The binder covered a surface of bacterial thioredoxin peroxidase where a helix lies beside β-strands, forming a hydrophobic patch bordered by charged side chains.

Target sequence: MVLVTRPAPDFTAAAVLGNGEIVENFNFKKHTNGKATVVFFWPMDFTFVCPSELIAFDKRYEEFQKRGVEVVGVSFDSEFVHNAWRKTPVDKGGIGEVKYAMVADIKREIQQAYGIEHPEAGVALRGSFLIDKAGIVRHQVGERSAAGS

Starting sequence of the 94-residue minibinder: LKLKIKAKNNYLKLQILIDFLDLFAQGKLKKAKKSLENFVEDKKGYKELEKLIKKIEKGDISYKEKKDFMKEILDMAYDLFIDIMMSSIDEELN

Predicted starting complex, target first:
């Protein structure tokens, strides 16, 4: 599904915030407060490959802030699993205390709304969505087709 | 590992790294090495890559060493991906 030129789906779910606070009712539009946003998805916490992406966003978080861009991460894992991952050192497969919010898409409604759910596995495909100040998706990058390398 | 890719833009650099990772994941180590040969700025980094591939082929590599190598390449790829994203942000929001 292509969202480019369309409104980014809003959502409410539990999350762990960049300051470490777990909240029950994280709302995307209220959190971003009219700022441009990157929303990115990964399949599952505590996998070998996923940490590199999350760590890269964290290392460069201030670059996003300077541009007035919020960063929000999403997977189907619970807020408690997200928090445990944040408390796990990088050299032990963790991501450290990343400065952006990690949202718990337990019901898989967010990945379904963004059209990024793997049709058979029930996890999110890797994907990133650039959303402007008006809430419109301007770019999206998703997992490549099986025919592409 | 200090591997620097020579290409005319970050999109091409990222594509080169993705092609390498795909071949490497398939176990096609000689093809993976060759895919980088003409695009490496620093031959010292390339020689370090060659030594690592030979260790993998001989079974002389620990699981940790292999993971650390893969992490370094993935980190490079994600840095390039974010560079591309930043350019898109600058074009769309400025």
């Amino acid at each position: 599904m292509v969202l480019v030129t369309r409104p980014a789906p809003d959502f409410t779910a539990a999350a762990v915030l960049g300051n470490g606070e777990i909240v029950e009712n994280f709302n995307f539009k209220k959190h971003t407060n009219g700022k441009a946003t990157v929303v990115f998805f990964w399949p599952m916490d505590f996998t070998f490959v996923c940490p590199s992406e999350l760590i890269a966003f964290d290392k460069r978080y201030e670059e996003f802030q300077k541009r007035g861009v919020e960063v929000v991460g999403v997977s189907f894992d619970s807020e408690f699993v997200h928090n445990a991952w944040r408390k796990t050192p990088v050299d032990k497969g963790g991501i450290g205390e990343v400065k952006y919010a990690m949202v718990a898409d337990i019901k898989r409604e967010i990945q379904q709304a963004y059209g990024i759910e793997h049709p058979e596995a029930g996890v999110a495909l890797r994907g990133s969505f650039l959303i402007d100040k008006a809430g419109i998706v301007r770019h999206q990058v998703g997992e490549r087709s099986a025919a592409g390398s | 590992l200090k591997l620097k890719i020579k290409a005319k833009n970050n999109y091409l650099k990222l594509q080169i790294l993705i092609d390498f990772l795909d071949l490497f994941a398939q176990g096609k180590l000689k093809k993976a090495k060759k895919s980088l040969e003409n695009f490496v700025e620093d031959k010292k980094g390339y020689k370090e890559l060659e030594k690592l591939i030979k260790k993998i082929e001989k079974g002389d590599i620990s699981y940790k060493e292999k993971k650390d190598f893969m992490k370094e390449i993935l980190d490079m790829a994600y840095d390039l991906f974010i560079d591309i994203m930043m350019s898109s942000i600058d074009e769309e929001l400025n």

The binder's fourth helix ran from target Phe48, past Phe57 and Phe64, to Leu130 and His139, forming salt bridges with target Arg60 and Arg67. All structures and binding outcomes here were computed, not measured. Each round made substitutions in the baseline, the best binder at that point.

## Round 1: p.Tyr78Phe

Binder Tyr78 rested against target Ser52 and Glu53. With p.Tyr78Phe, the binder's predicted hold on the target was essentially unchanged, and the baseline stood. Phe78 kept both contacts and reached target Arg126, while binder Glu92 lost target His139, possibly offsetting any benefit.

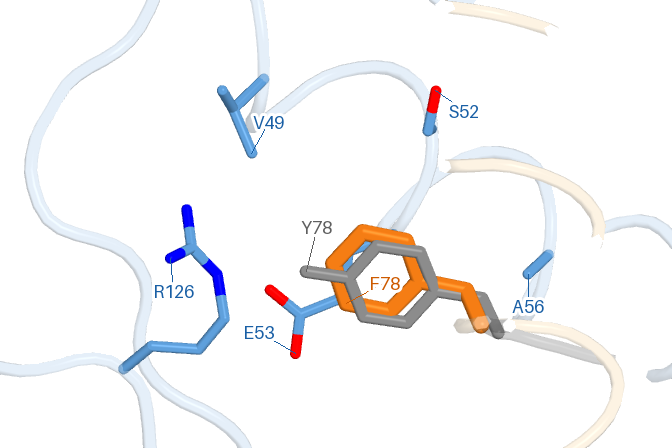
The p.Tyr78Phe site, with the old side chain gray, the new one orange and target residues, including Ser52, Glu53 and Arg126, blue. Here and below, any dashes link polar atoms that lie close in one sampled model; the text goes by what most predictions agree on, which may be fewer bonds.

## Round 2: p.Met70Lys

Binder Met70 had no persistent target contact. With p.Met70Lys, predicted affinity rose sharply, and this design became the baseline. Lys70 also lacked a stable partner, but the binder's first helix engaged: Tyr11 and Leu14 met target Val141, and binder Gln15 hydrogen-bonded to the backbone of target Gly142. The benefit was probably indirect, though the contacts did not show how lysine caused it.

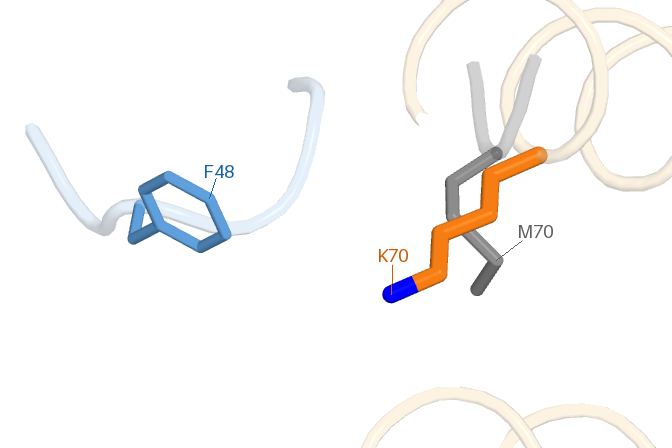
The p.Met70Lys site with target Phe48.

## Round 3: p.Ile82Leu

Binder Ile82 sat among target Ala56, Phe57, Arg60 and Phe64. The p.Ile82Leu substitution was about neutral for predicted affinity and was not kept. Leucine touched the same residues, suggesting that this pocket accepted either aliphatic shape.

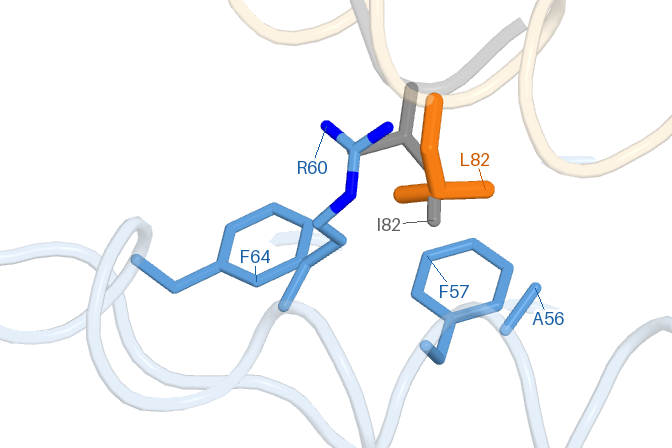
The p.Ile82Leu site with target Ala56, Phe57, Arg60 and Phe64.

## Round 4: p.Tyr78Arg

Binder Tyr78 still lay on target Ser52 and Glu53. With p.Tyr78Arg, the modelled hold loosened greatly, so tyrosine stayed. Arginine touched target Ser52 and Ala56 but formed no salt bridge with Glu53, and binder Phe81 lost target Ser128 and Val141. An aromatic ring here may have supported neighbouring packing.

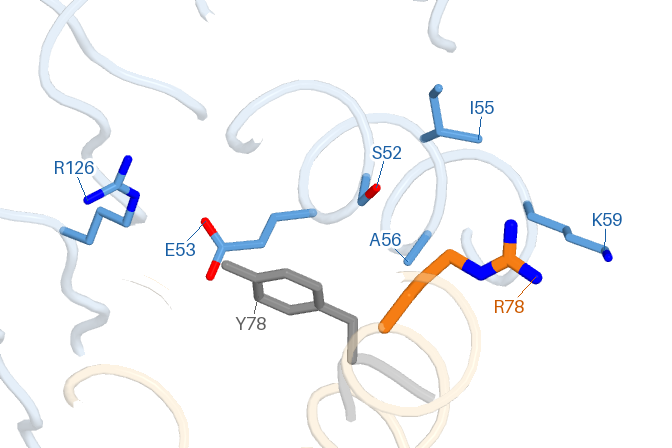
The p.Tyr78Arg site with target Ser52, Glu53 and Ala56.

## Round 5: p.Ile82Val and p.Met86Ile

Binder Ile82 occupied the pocket at target Phe57, while binder Met86 touched target Glu63, Phe64 and Arg67. With p.Ile82Val and p.Met86Ile, computed affinity rose, and both entered the baseline. Val82 preserved the pocket contacts, Ile86 added target Arg60, and binder Asp79 gained a salt bridge to target Lys59. The compact pair may have seated the helix better, but their contributions could not be separated.

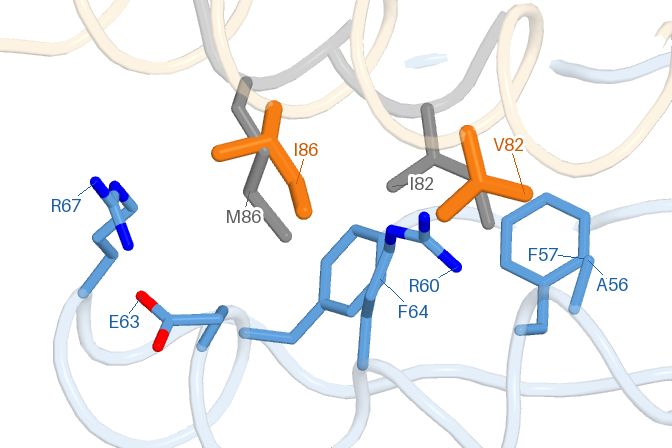
The p.Ile82Val and p.Met86Ile sites with target Phe57, Arg60, Phe64 and Arg67.

## Round 6: p.Ile89Phe

Binder Ile89 contacted target Phe64, Arg67, Val69 and Leu130. The p.Ile89Phe substitution had little effect on predicted affinity and was set aside. The ring reached target Ala36, Thr37 and Val38 but left Arg67, apparently exchanging one adequate fit for another.

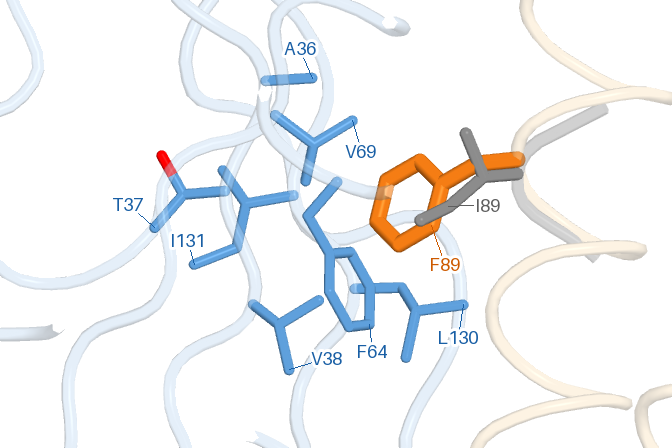
The p.Ile89Phe site with target Ala36, Val38, Phe64 and Leu130.

## Round 7: p.Asp83Leu and p.Asn94Asp

Binder Asp83 formed a salt bridge with target Arg60, and the binder's terminal Asn94 grazed target Arg67. With p.Asp83Leu and p.Asn94Asp, the predicted hold weakened markedly, and neither was retained. Leu83 touched Arg60 without pairing its charge, Asp94 had no lasting contact, and the first helix lost contacts with target Val141 and Gly142. The missing salt bridge was a plausible cause, although neither substitution was tested alone.

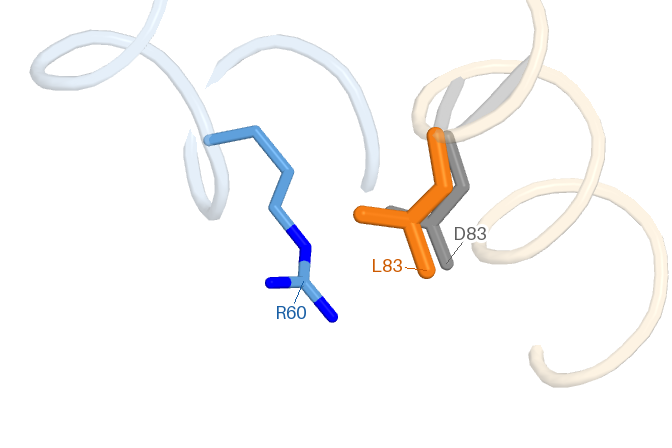
The p.Asp83Leu site with target Arg60.

## Round 8: p.Asp79Glu

Binder Asp79 paired with target Lys59 and Arg60. With p.Asp79Glu, expected affinity stayed about where it was, as did the baseline. Glutamate kept only the Lys59 salt bridge, which appeared sufficient.

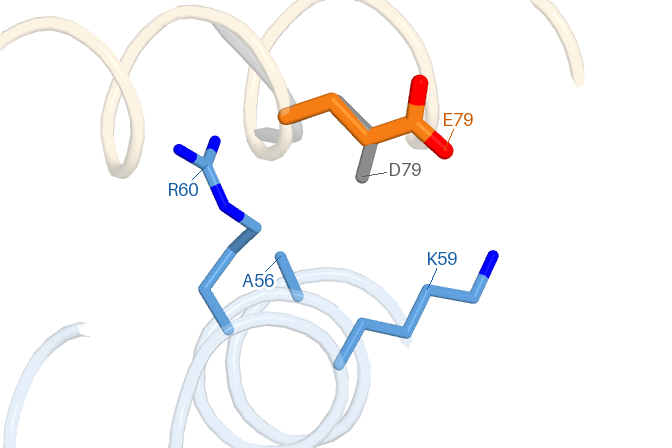
The p.Asp79Glu site with target Ala56, Lys59 and Arg60.

## Round 9: p.Tyr78Phe

Binder Tyr78 now touched target Ser52, Glu53 and Arg126, hydrogen-bonding to the last. The p.Tyr78Phe substitution enhanced predicted affinity and joined the baseline. Phenylalanine gave up that bond but kept the packing and added target Val49. Binder Ile18 reached target Arg126, and binder Glu92 regained its hydrogen bond to target His139. The contrast with round 1 suggested that the value of a less polar ring depended on the intervening substitutions.

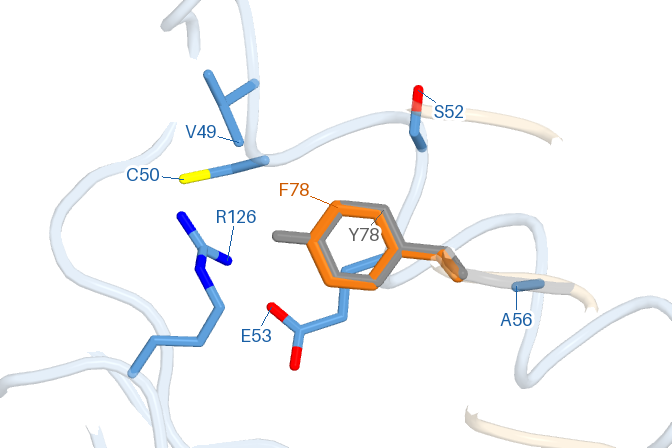
The p.Tyr78Phe site with target Val49, Ser52, Glu53 and Arg126.

## Round 10: p.Asp79Pro

Binder Asp79 made a salt bridge to target Lys59. With p.Asp79Pro, the computed hold slackened considerably, and the variant was dropped. Proline touched only target Ala56. It removed the charge pair and, lacking a backbone amide hydrogen, probably disturbed the helix.

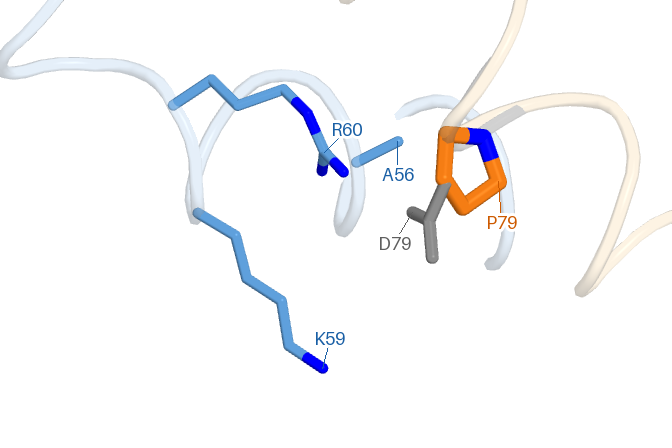
The p.Asp79Pro site with target Ala56, Lys59 and Arg60.

## Round 11: p.Tyr11His and p.Asp75Thr

Binder Tyr11 lay against target His139 and Val141, while binder Asp75 hydrogen-bonded to target Ser52. With p.Tyr11His and p.Asp75Thr, predicted affinity fell steeply, and both were discarded. Thr75 preserved the hydrogen bond, but His11 had no stable partner, and binder Leu14 and Gln15 lost target Val141. This implicated the smaller, more polar histidine, without excluding an effect of threonine.

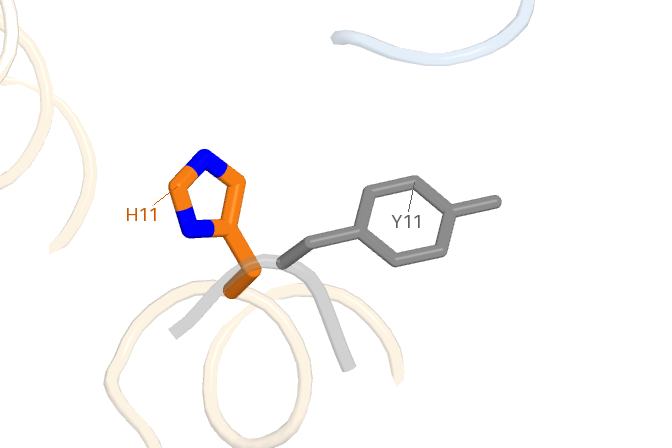
The p.Tyr11His site, with the old binder laid onto the new pose and no target residue near enough to draw.

## Round 12: p.Glu92Trp

Binder Glu92 hydrogen-bonded to target His139. The p.Glu92Trp substitution greatly reduced modelled affinity and was rejected. Tryptophan lay instead on target Leu130 and Arg138, while binder Tyr11, Leu14 and Gln15 left target Val141. Replacing a polar anchor with a bulky ring may have shifted the binder.

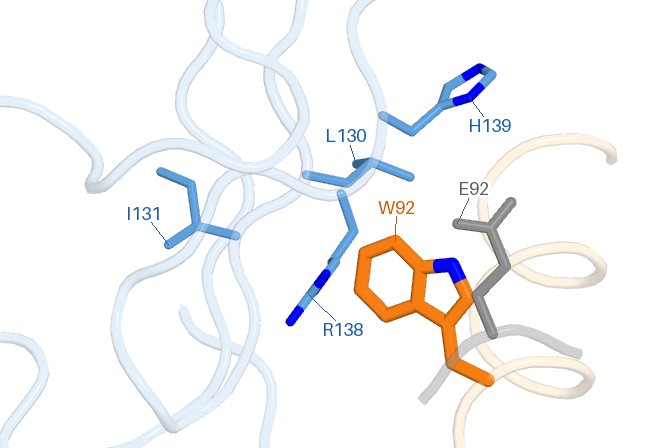
The p.Glu92Trp site with target Leu130, Arg138 and His139.

## Round 13: p.Gln15Trp

Binder Gln15 touched target Val141 and Arg144 and hydrogen-bonded to the Gly142 backbone. With p.Gln15Trp, the predicted hold was much the same, and glutamine remained. Tryptophan kept the packing without the bond. A new hydrogen bond from binder Tyr11 to the backbone of target Gln140 may have compensated.

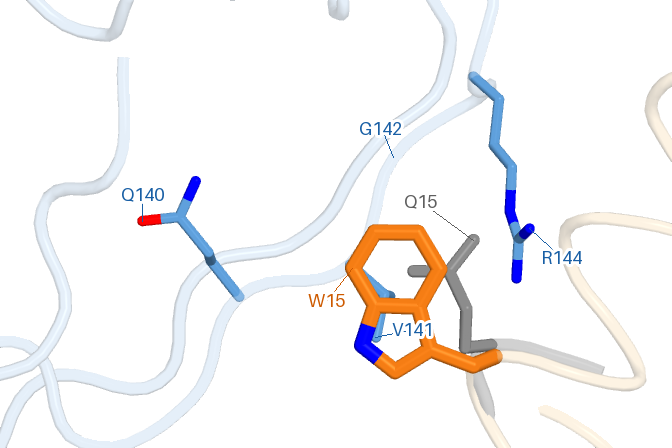
The p.Gln15Trp site with target Gln140, Val141, Gly142 and Arg144.

## Round 14: p.Ile86Tyr

Binder Ile86 nestled among target Arg60, Glu63, Phe64 and Arg67. With p.Ile86Tyr, computed affinity dropped sharply, so isoleucine stayed. The complex could not be modelled reliably, leaving no contacts to explain the result; crowding by the ring was only a possibility.

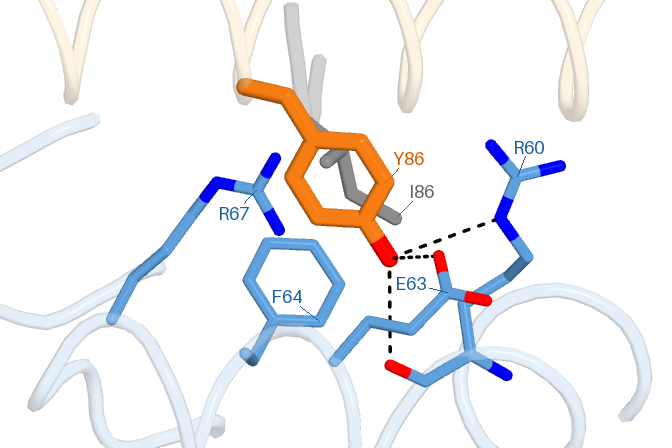
The p.Ile86Tyr site with target Arg60, Glu63, Phe64 and Arg67.

## Round 15: p.Phe81Lys

Binder Phe81 covered Ser128 and Val141 on the target's strands. The p.Phe81Lys substitution strongly reduced predicted affinity and was not adopted. Lysine formed a salt bridge with target Glu53, but both strand contacts disappeared, as did first-helix contacts with target Val141. The charge pair apparently could not replace hydrophobic packing.

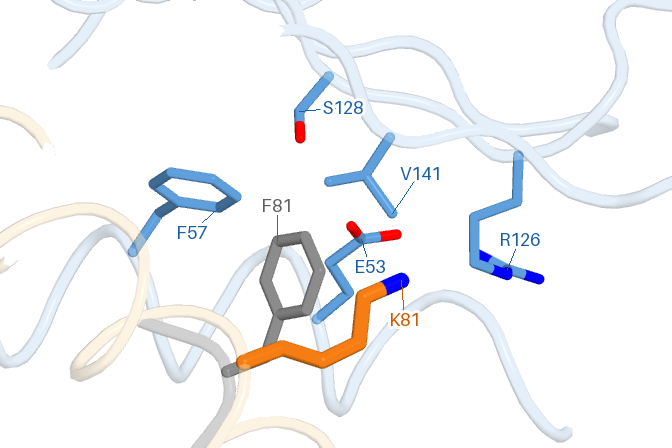
The p.Phe81Lys site with target Glu53, Ser128 and Val141.

## Round 16: p.Lys71Trp

Binder Lys71 hydrogen-bonded to target Ser52. With p.Lys71Trp, the expected hold loosened substantially, and the baseline stood. Tryptophan leaned on target Phe48 instead, while binder Tyr11 lost target Val141 and binder Asp22 lost its hydrogen bonds to target Ser145. Accommodating the ring may have displaced the first helix.

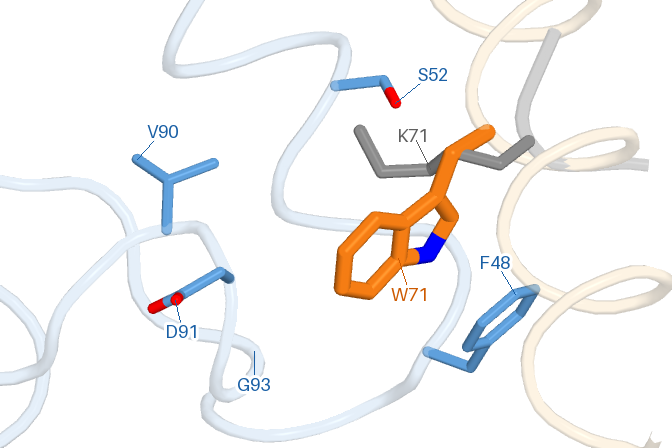
The p.Lys71Trp site with target Phe48 and Ser52.

## Round 17: p.Met85Ser

Binder Met85 touched target Val38 and Phe64. With p.Met85Ser, predicted affinity remained roughly level, and methionine was kept. Serine made no consistent contact, while binder Glu92 gained packing against target Leu130 and His139. Methionine's contribution seemed either modest or replaceable.

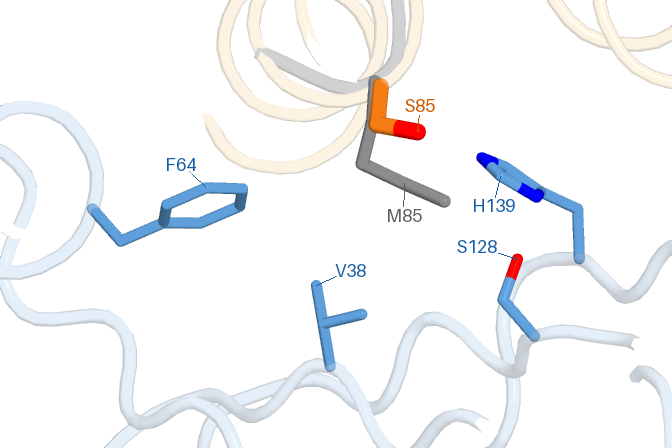
The p.Met85Ser site with target Val38, Phe64, Ser128 and His139.

## Round 18: p.Val82Trp

Binder Val82 sat against target Ala56, Phe57, Arg60 and Phe64. The p.Val82Trp substitution severely reduced computed affinity and was not carried forward. Tryptophan reached target Val38 and Phe40 and hydrogen-bonded to the Glu53 backbone, but lost Arg60 and Phe64. Despite its new contacts, it was probably too large for a pocket that accepted valine, isoleucine and leucine.

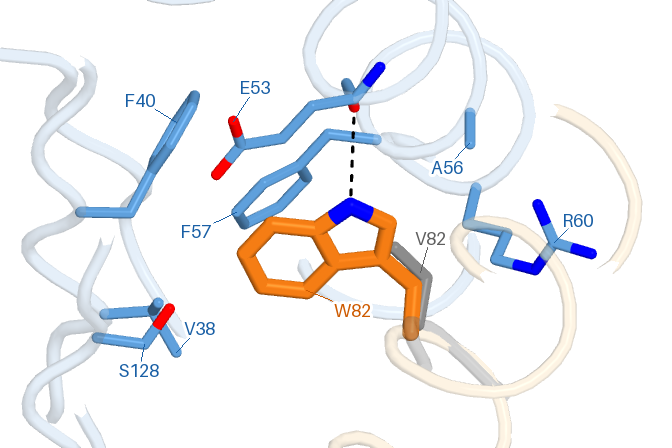
The p.Val82Trp site with target Val38, Phe40, Glu53 and Phe57.

## The resulting design and the target's preferences

The best design, from round 9, carried p.Met70Lys, p.Tyr78Phe, p.Ile82Val and p.Met86Ile and was predicted to bind far better than the starting binder.

Final sequence: LKLKIKAKNNYLKLQILIDFLDLFAQGKLKKAKKSLENFVEDKKGYKELEKLIKKIEKGDISYKEKKDFKKEILDMAFDLFVDIMISSIDEELN

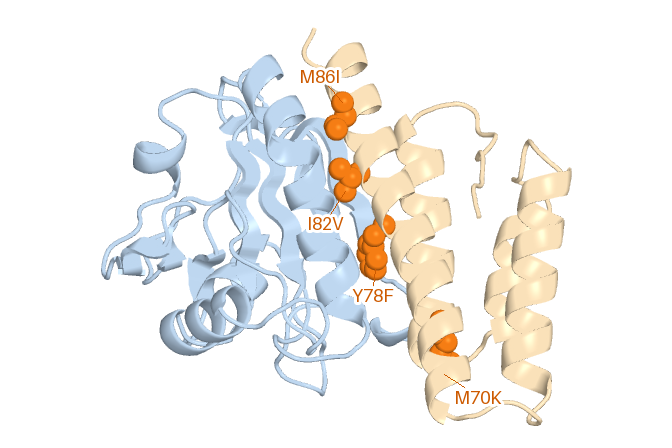
The final complex, with the target pale blue, the binder pale orange and side chains that differ from the start as orange spheres.

The predictions favored a binder that engaged with two helices. On its fourth helix, they favored aromatic rings at 78 and 81, aliphatic side chains at 82 and 86 around target Phe64, and a hydrophobic residue at 89, while 85 tolerated serine. Polar contacts bordered this core: binder Lys71 and Asp75 met target Ser52, acids at 79, 83 and 90 paired with target Lys59, Arg60 and Arg67, and binder Glu92 bonded to target His139.

Lysine was favored at binder position 70, apparently because it helped bring in the first helix. There, binder Tyr11, Leu14, Gln15 and Ile18 gathered around target Val141, and binder Asp19 and Asp22 met target Arg144 and Ser145. Loss of first-helix contacts accompanied most large predicted setbacks. The predictions disfavored positive charge at binder positions 78 and 81, proline at 79, and bulky aromatics at 71, 82, 86 and 92. Less certainly, since each was changed only in a pair, they favored keeping binder Tyr11 and Asp83.